A tryptophan in a loop is the most distinctive residue of this site on a DUF6869 domain-containing protein from Piscinibacter sp. The rest of the site is mostly helical, with small side chains and many acidic ones. The binder is a nanobody. Every structure and outcome here is a computed prediction, and no binding has been measured.

The target sequence: MKYHERLEQAGDLTGSTNVADEYLWAIERLDDVVTKYPEDGWRLVMELFMLARSDYQLACLASGALEDLLARHGRDLIDRVEQTASMNARFRETLAAVWQNAIADDVWASIKRVVGSPGAA

The starting nanobody: QVQLVESGGGLVQAGGSLRLSCAASGYTSGIVHIGWFRQAPGKEREGVAAMRFFNRKTLYADSVKGRFTISRDKGKNTVYLQMDSLKPEDTATYYCAALLVLEGGRPVDHWGQGTQVTVSS

Predicted starting complex, target first:
């Protein structure tokens, strides 16, 4: 029996571990979409943002699918990022967890301005 | 309440190898990802390699791809940077950094003290 299947059976008794794995699994499944399809990638990242139930889940979203989306399509999406961050403090805090990695310097400069934190570097 | 301690730096001839270690201790359950940065005298600090803890995906700077490998001991909070085919331009202070989410808190970048790597021709 696989580890996931065993946790599902135990999860009938607890529930919490299965939900956490499901959210992180969903972030991983976005990998192809955020690479190839910026509009669908943005929509799905925002759906996961709204579904997150912990700061840890948001940090994983930021350092995973959101960072990858910005690395691939940041120039196309930066205006929406700025607009969303101006209207939603929770999103601005999530954005602050992104590391630059492969994000282009001009996109990164805009992200830093929006979050206002040197820790985002 | 997390400490990151780097070790394994030193002097090595060009073409040689070194293995850096980053030991994380204290409150480590909130680590989202860990990475290596470096700074040469007179240069900006730059990212070298990172590992996302939630899916173990690794990321590398173009200048080190194929030569450096980031890895982690299972069951330990120690991350390694194996550096092969070293060049004089790899000479720098190498820093371990982690994105950490404390319970009820914002994500925060945490930094080690740095370890010197010197590659002689």
């Amino acid at each position: 029996m696989k580890y996931h299947e065993r946790l599902e059976q135990a999860g009938d008794l607890t529930g919490s571990t299965n939900v956490a794995d499901e959210y992180l699994w969903a972030i991983e499944r976005l990998d192809d979409v955020v690479t190839k399809y910026p509009e669908d990638g943005w929509r799905l990242v925002m759906e996961l943002f709204m579904l997150a139930r912990s700061d840890y889940q948001l940090a994983c979203l930021a350092s995973g699918a959101l960072e990858d989306l910005l690395a691939r399509h940041g120039r196309d999406l930066i205006d929406r990022v700025e607009q969303t961050a101006s209207m939603n403090a929770r999103f601005r805090e999530t954005l602050a967890a992104v590391w630059q990695n492969a994000i282009a310097d001009d996109v990164w400069a805009s992200i830093k301005r929006v979050v206002g934190s040197p820790g985002a570097a | 309440q997390v400490q990151l301690v780097e070790s394994g730096g030193g002097l090595v001839q060009a073409g040689g190898s070194l293995r850096l270690s980053c030991a994380a201790s204290g409150y480590t359950s909130g680590i989202v990802h860990i990475g290596w940065f470096r700074q040469a005298p007179g240069k900006e600090r730059e990212g070298v390699a990172a590992m996302r803890f939630f899916n173990r995906k690794t990321l590398y700077a173009d200048s080190v791809k194929g030569r450096f490998t980031i890895s982690r001991d299972k069951g330990k909070n120690t991350v390694y940077l194996q550096m092969d085919s070293l060049k004089p331009e790899d000479t720098a202070t190498y820093y371990c950094a982690a994105l950490l989410v404390l319970e009820g808190g914002r994500p925060v970048d945490h930094w080690g003290q740095g370890t010197q790597v010197t590659v002689s021709s």

Residues are numbered sequentially along each chain, not by an antibody scheme. At the start, binder His33, Phe37, Ala50, Leu99 and Asp109 surround that tryptophan, target Trp99, while binder Arg52 and Lys57 form salt bridges with the target's acids. Each variant is made from the best design so far, called the parent, and compared with it.

What does F54V do in CDR2, where Phe54 rests against target Cys60? The variant ranks worse, and the binder can no longer be placed with confidence. Valine may be too short to cover the surface that the ring reaches.

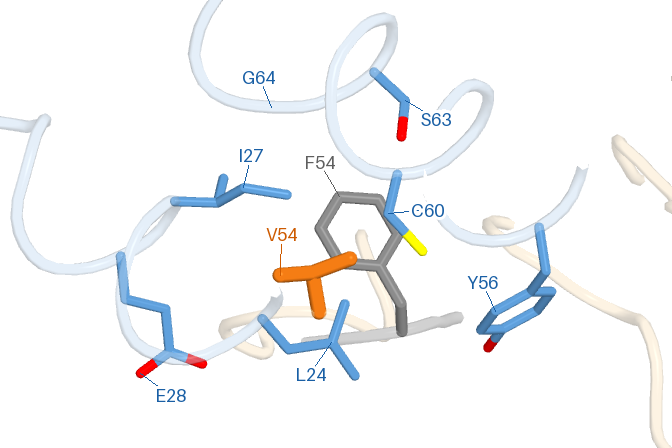
F54V is shown with the old side chain in gray, the new one in orange and target residues, including Ile27 and Cys60, in blue. The close-ups each come from a single predicted structure, whose polar contacts are dashed; only those that persist from model to model count as bonds in the text.

What about D109N in CDR3, where Asp109 hydrogen-bonds to target Trp99? The modelled interaction gets stronger, and this variant becomes the parent. Asn109 keeps the hydrogen bond, so the benefit probably comes from shedding a negative charge against an acidic target.

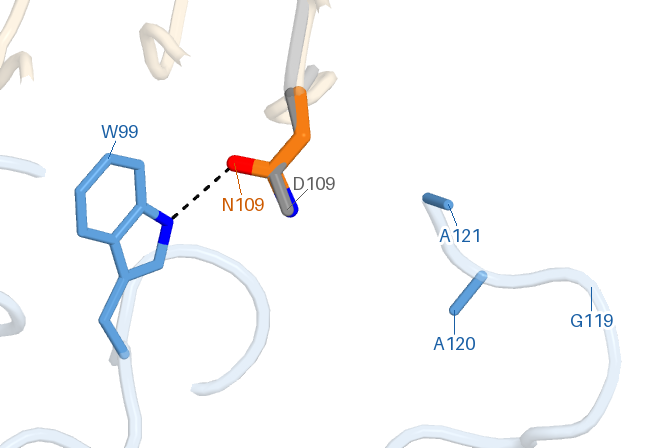
D109N is shown with target Trp99 and Gly119.

Does N55S matter, given that CDR2 Asn55 lies against target Glu28? The ranking is about the same, and the parent stays. Ser55 also touches Glu28, suggesting that either small polar residue fits, although binder Phe54 loses contact with target Cys60.

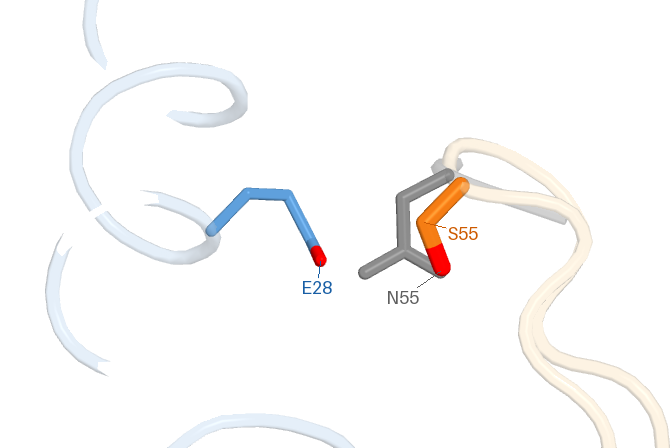
N55S appears beside target Glu28.

How does V32K fare in CDR1, where Val32 nestles among target Tyr56, Ala59 and Cys60? It ranks far worse and yields no reliable binding geometry. A long, charged side chain probably cannot settle into this compact, largely nonpolar patch.

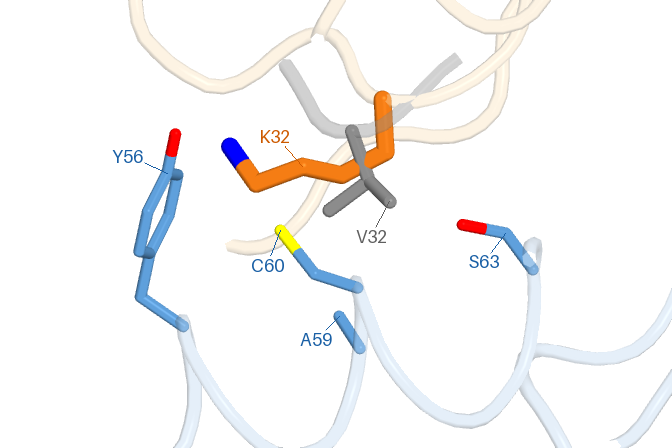
V32K is drawn with target Tyr56, Ala59 and Cys60.

What if CDR3 takes both A97D and N109S, when binder Ala97 touches target Trp99 and binder Asn109 hydrogen-bonds to it? The modelled interaction gets much weaker, and the binder shifts. Asp97 still touches the tryptophan, but Ser109 has no stable contact. Either a charge beside the ring or serine's shorter reach could be responsible.

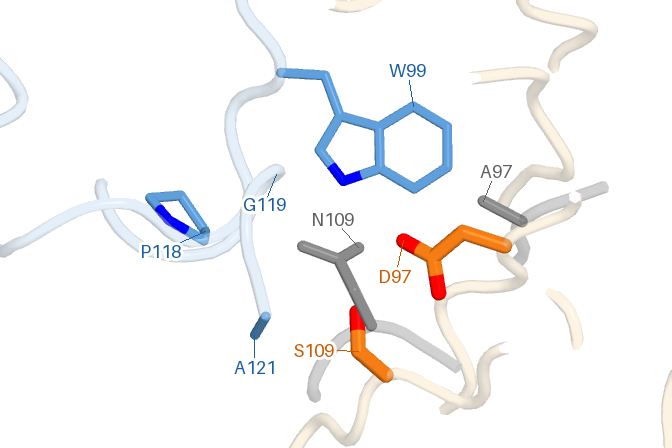
A97D and N109S are shown with target Trp99 and Gly119.

What happens with E103R? In CDR3, Glu103 touches target Ser54 and Asp55 and hydrogen-bonds to the backbone of Asp55 and Tyr56, despite sitting near Asp55's like charge. The variant ranks worse. Arg103 finds no lasting partner, which suggests that glutamate's backbone bonds outweigh the repulsion.

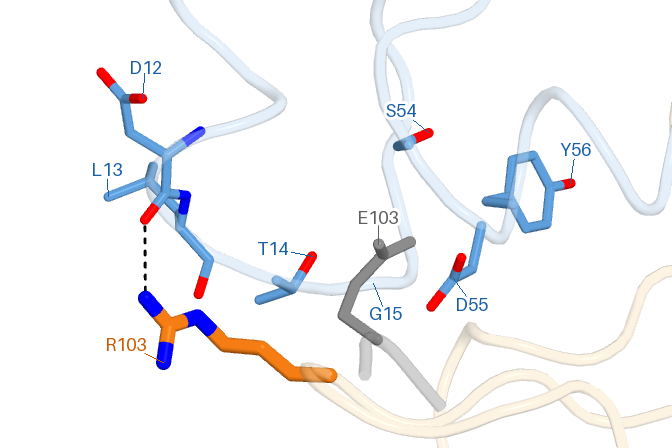
E103R appears with target Ser54, Asp55 and Tyr56.

And G104F, where the backbone of CDR3 Gly104 hydrogen-bonds to target Asp55? The modelled interaction gets weaker. Phe104 makes no consistent contact, perhaps because the loop needs glycine's flexibility to present that bond.

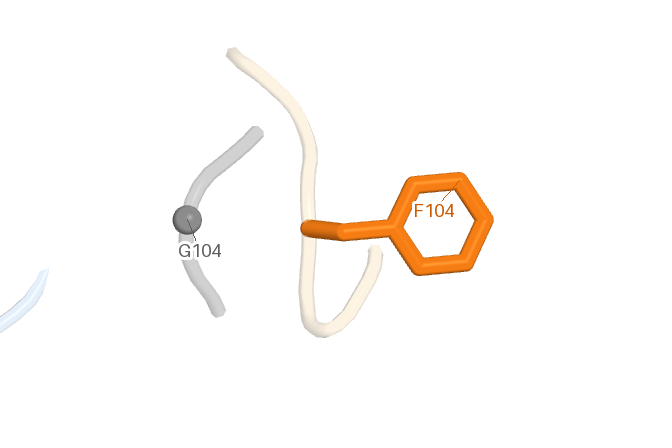
G104F is shown with the old binder laid onto the new pose.

What comes of F54N, with the parent's Phe54 lying against target Ile27 and Cys60? This variant ranks far worse. Asn54 only grazes target Leu24, and new contacts from binder Arg106 to target Glu93 and binder Asn109 to the target's Gly119 backbone do not compensate. Together with F54V, this points to a need for a large nonpolar side chain.

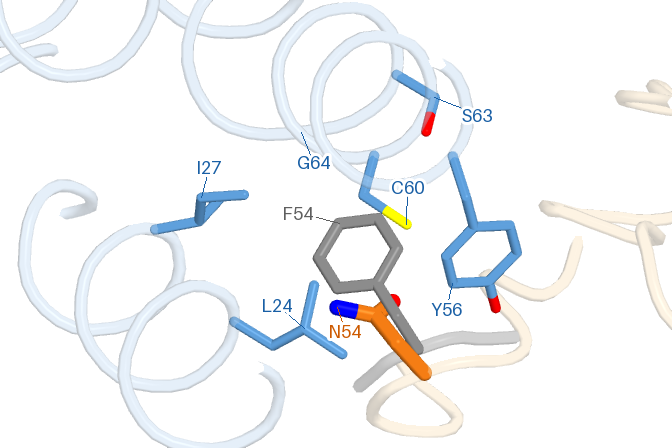
F54N is drawn with target Leu24, Ile27 and Cys60.

How does N109W fare, replacing the binder asparagine that hydrogen-bonds to target Trp99? It ranks far worse, and the binder's placement becomes uncertain. A bulky ring probably crowds a spot suited to a small polar group.

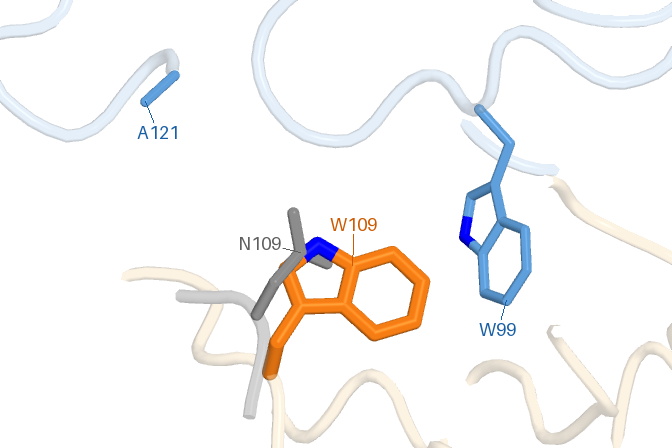
N109W appears with target Trp99 and Ala121.

What does H33Y do in CDR1, where His33 touches target Ser63 and Trp99 and hydrogen-bonds to the latter? The modelled interaction gets stronger, and the mutation joins the parent. Tyr33 gives up the bond to Trp99 but lies against target Ser63, Glu67 and Trp99, and hydrogen-bonds to Glu67, Asn101 and the Ser63 backbone. Its longer, hydroxyl-tipped side chain seems to reach partners that histidine cannot.

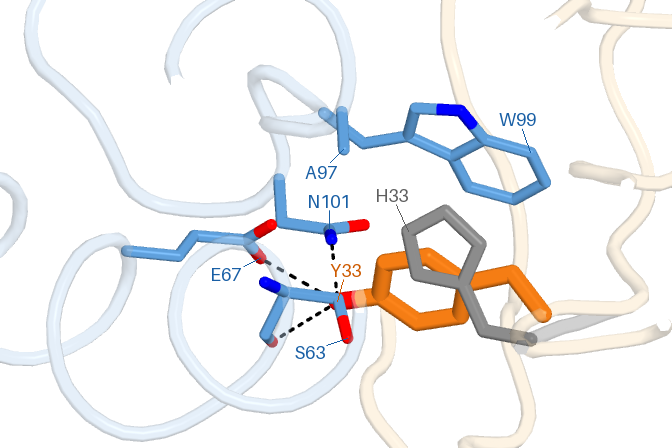
H33Y is shown with target Ser63, Glu67, Trp99 and Asn101.

Does A98P matter, when CDR3 Ala98 only brushes target Trp99? The variant ranks far worse, with no dependable placement on the target. So slight a contact does not explain this, but proline may distort the backbone at the base of CDR3.

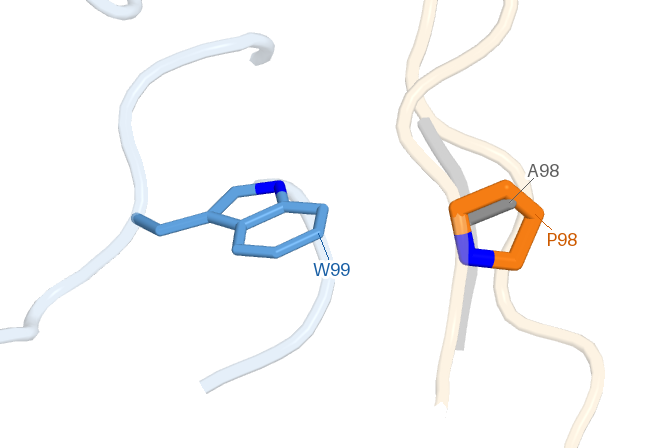
A98P is drawn with target Trp99.

What about N109L, again at the binder asparagine bonded to target Trp99? The modelled interaction gets much weaker. Leu109 touches the tryptophan, but its side chain cannot hydrogen-bond. Since leucine and asparagine are similar in size, the polar bond appears to be what counts.

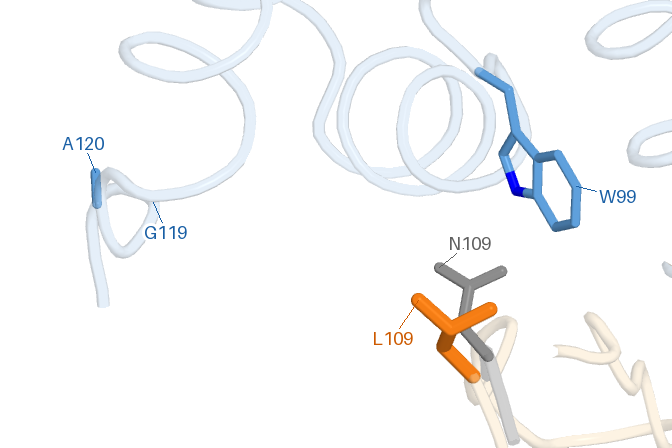
N109L appears with target Trp99, Gly119 and Ala120.

What if E103L and N109K come together, replacing the binder glutamate bonded to the backbone of target Asp55 and Tyr56 and the asparagine bonded to target Trp99? The pair ranks far worse, and the binder moves. Leu103 has no stable contact, while Lys109 touches target Ala97 and Trp99 and bonds to the backbone of target Ala96 and Val98. Binder Pro107 and Trp111 gain contacts, but Tyr33 loses its bonds to target Ser63 and Glu67. The new arrangement seems a poor trade, though neither mutation can be blamed alone.

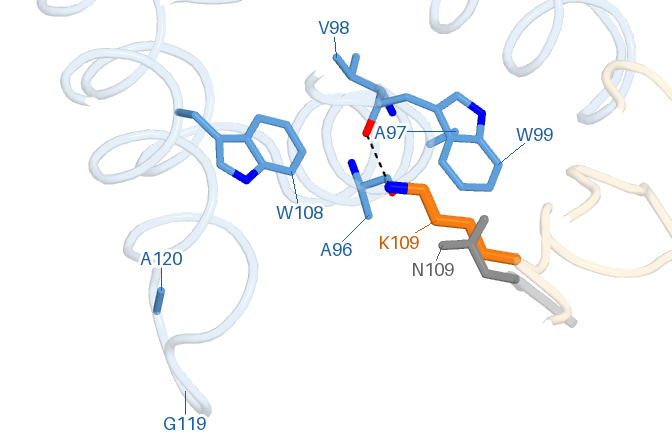
N109K is shown with target Ala96, Ala97, Val98 and Trp99.

How do L59F and V108Y fare together, when CDR2 Leu59 touches target Asn101 and CDR3 Val108 has no regular contact? The variant ranks better, and both mutations pass into the parent. Phe59 still meets Asn101, Tyr108 has no regular partner either, and binder Asn55 gains a hydrogen bond to target Glu28. A flat ring may cover Asn101 more fully, but the contacts do not reveal which mutation helps.

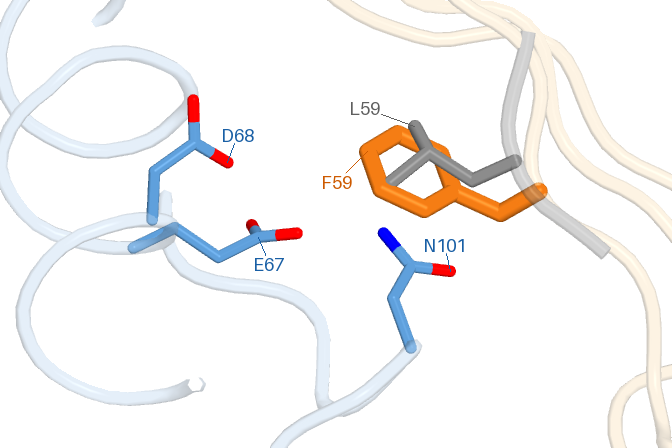
L59F is drawn with target Glu67, Asp68 and Asn101.

What comes of N55G with R106K, when binder Asn55 bonds to target Glu28 and CDR3 Arg106 rests on target Glu93? The modelled interaction gets weaker. Lys106 keeps its contact, whereas Gly55 hardly reaches Glu28. The lost hydrogen bond is a plausible cause, though the two effects are not separated.

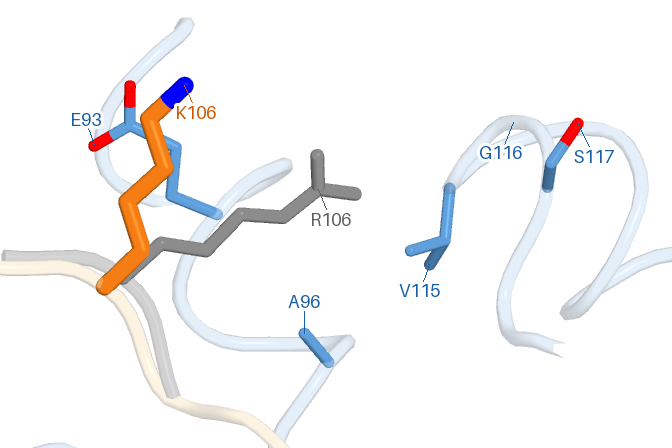
R106K appears with target Glu93 and Ala96.

And A98T, at the binder alanine that skims target Trp99? The ranking is essentially unchanged, so the parent is kept. Thr98 touches just as lightly and, unlike proline, presumably leaves the backbone undisturbed.

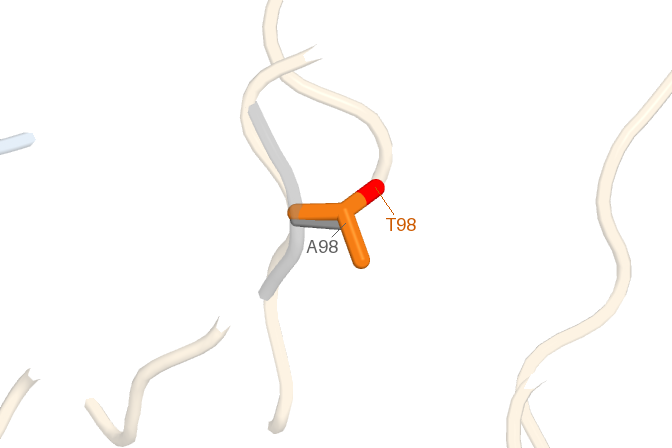
A98T is shown with no target residue near enough to draw.

Does T28Y matter, given that CDR1 Thr28 has no lasting contact with the target? The variant ranks worse. Tyr28 has none either, yet binder Val101 loses target Ala59, and binder Glu103 loses target Ser54 and its bond to the Asp55 backbone. The effect looks indirect, perhaps passed from CDR1 to CDR3.

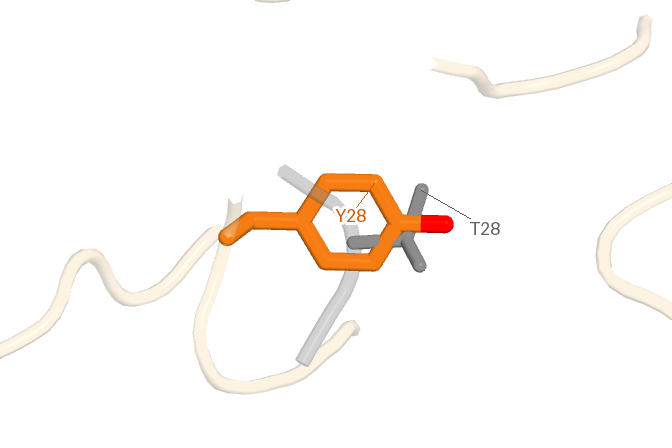
T28Y is shown with the old binder laid onto the new pose.

What happens with G30S and Y33T in CDR1, where Gly30 grazes target Tyr56 and Tyr33 engages target Ser63, Glu67, Trp99 and Asn101? The modelled interaction gets weaker. Ser30 still grazes Tyr56, while Thr33 touches only Trp99. Other contacts rearrange: binder Val32 gains target Cys60, for instance, but binder Phe54 loses target Ile27 and Gly64. Losing tyrosine's hydrogen bonds is the likelier cause, although G30S may contribute.

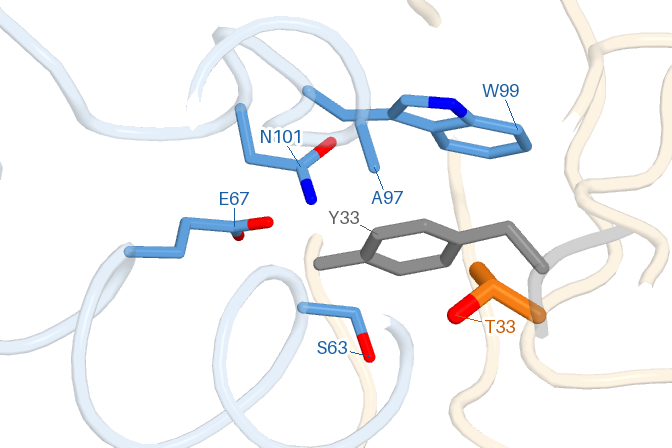
Y33T is drawn with target Ser63, Glu67, Trp99 and Asn101.

Which design comes out best? It is the one carrying H33Y, L59F, V108Y and D109N, which ranks far better than the start and has a confidently predicted interface.

Its sequence: QVQLVESGGGLVQAGGSLRLSCAASGYTSGIVYIGWFRQAPGKEREGVAAMRFFNRKTFYADSVKGRFTISRDKGKNTVYLQMDSLKPEDTATYYCAALLVLEGGRPYNHWGQGTQVTVSS

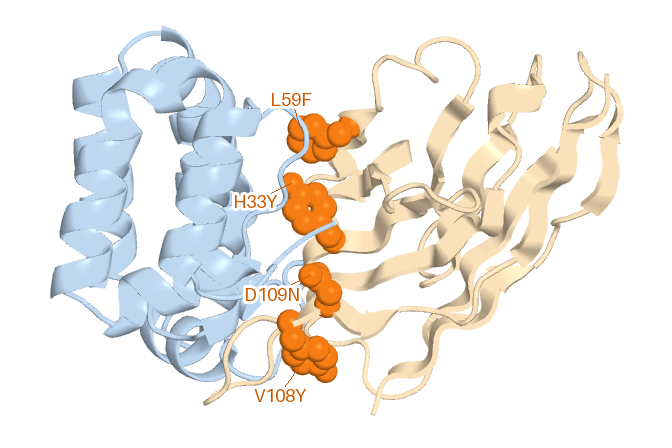
The final complex shows the target in pale blue and the binder in pale orange, with side chains that differ from the start as orange spheres.

So what does this target want from a binder? The predictions favor enclosing target Trp99 with binder Tyr33, Phe37, Ala50 and Leu99, plus a compact, neutral hydrogen-bonding residue, asparagine, at position 109. Tyrosine at 33 also links that enclosure to target Ser63, Glu67 and Asn101. Against the helices, they favor a small nonpolar residue at binder position 32 and a large one at 54. Binder Arg52 and Lys57 supply salt bridges to the acidic patch at target Glu67 and Asp68, though no variant tests them.

Elsewhere, the predictions favor keeping binder Glu103 and Gly104 for their hydrogen bonds around target Asp55, and probably a small polar residue facing target Glu28. Binder Phe59 and Tyr108 are supported only as a pair. The changes they disfavor in the binder are lysine at 32, a smaller side chain at 54, proline at 98, charge reversal at 103, bulky rings at 28 or 104, and a hydrophobic or charged residue at 109.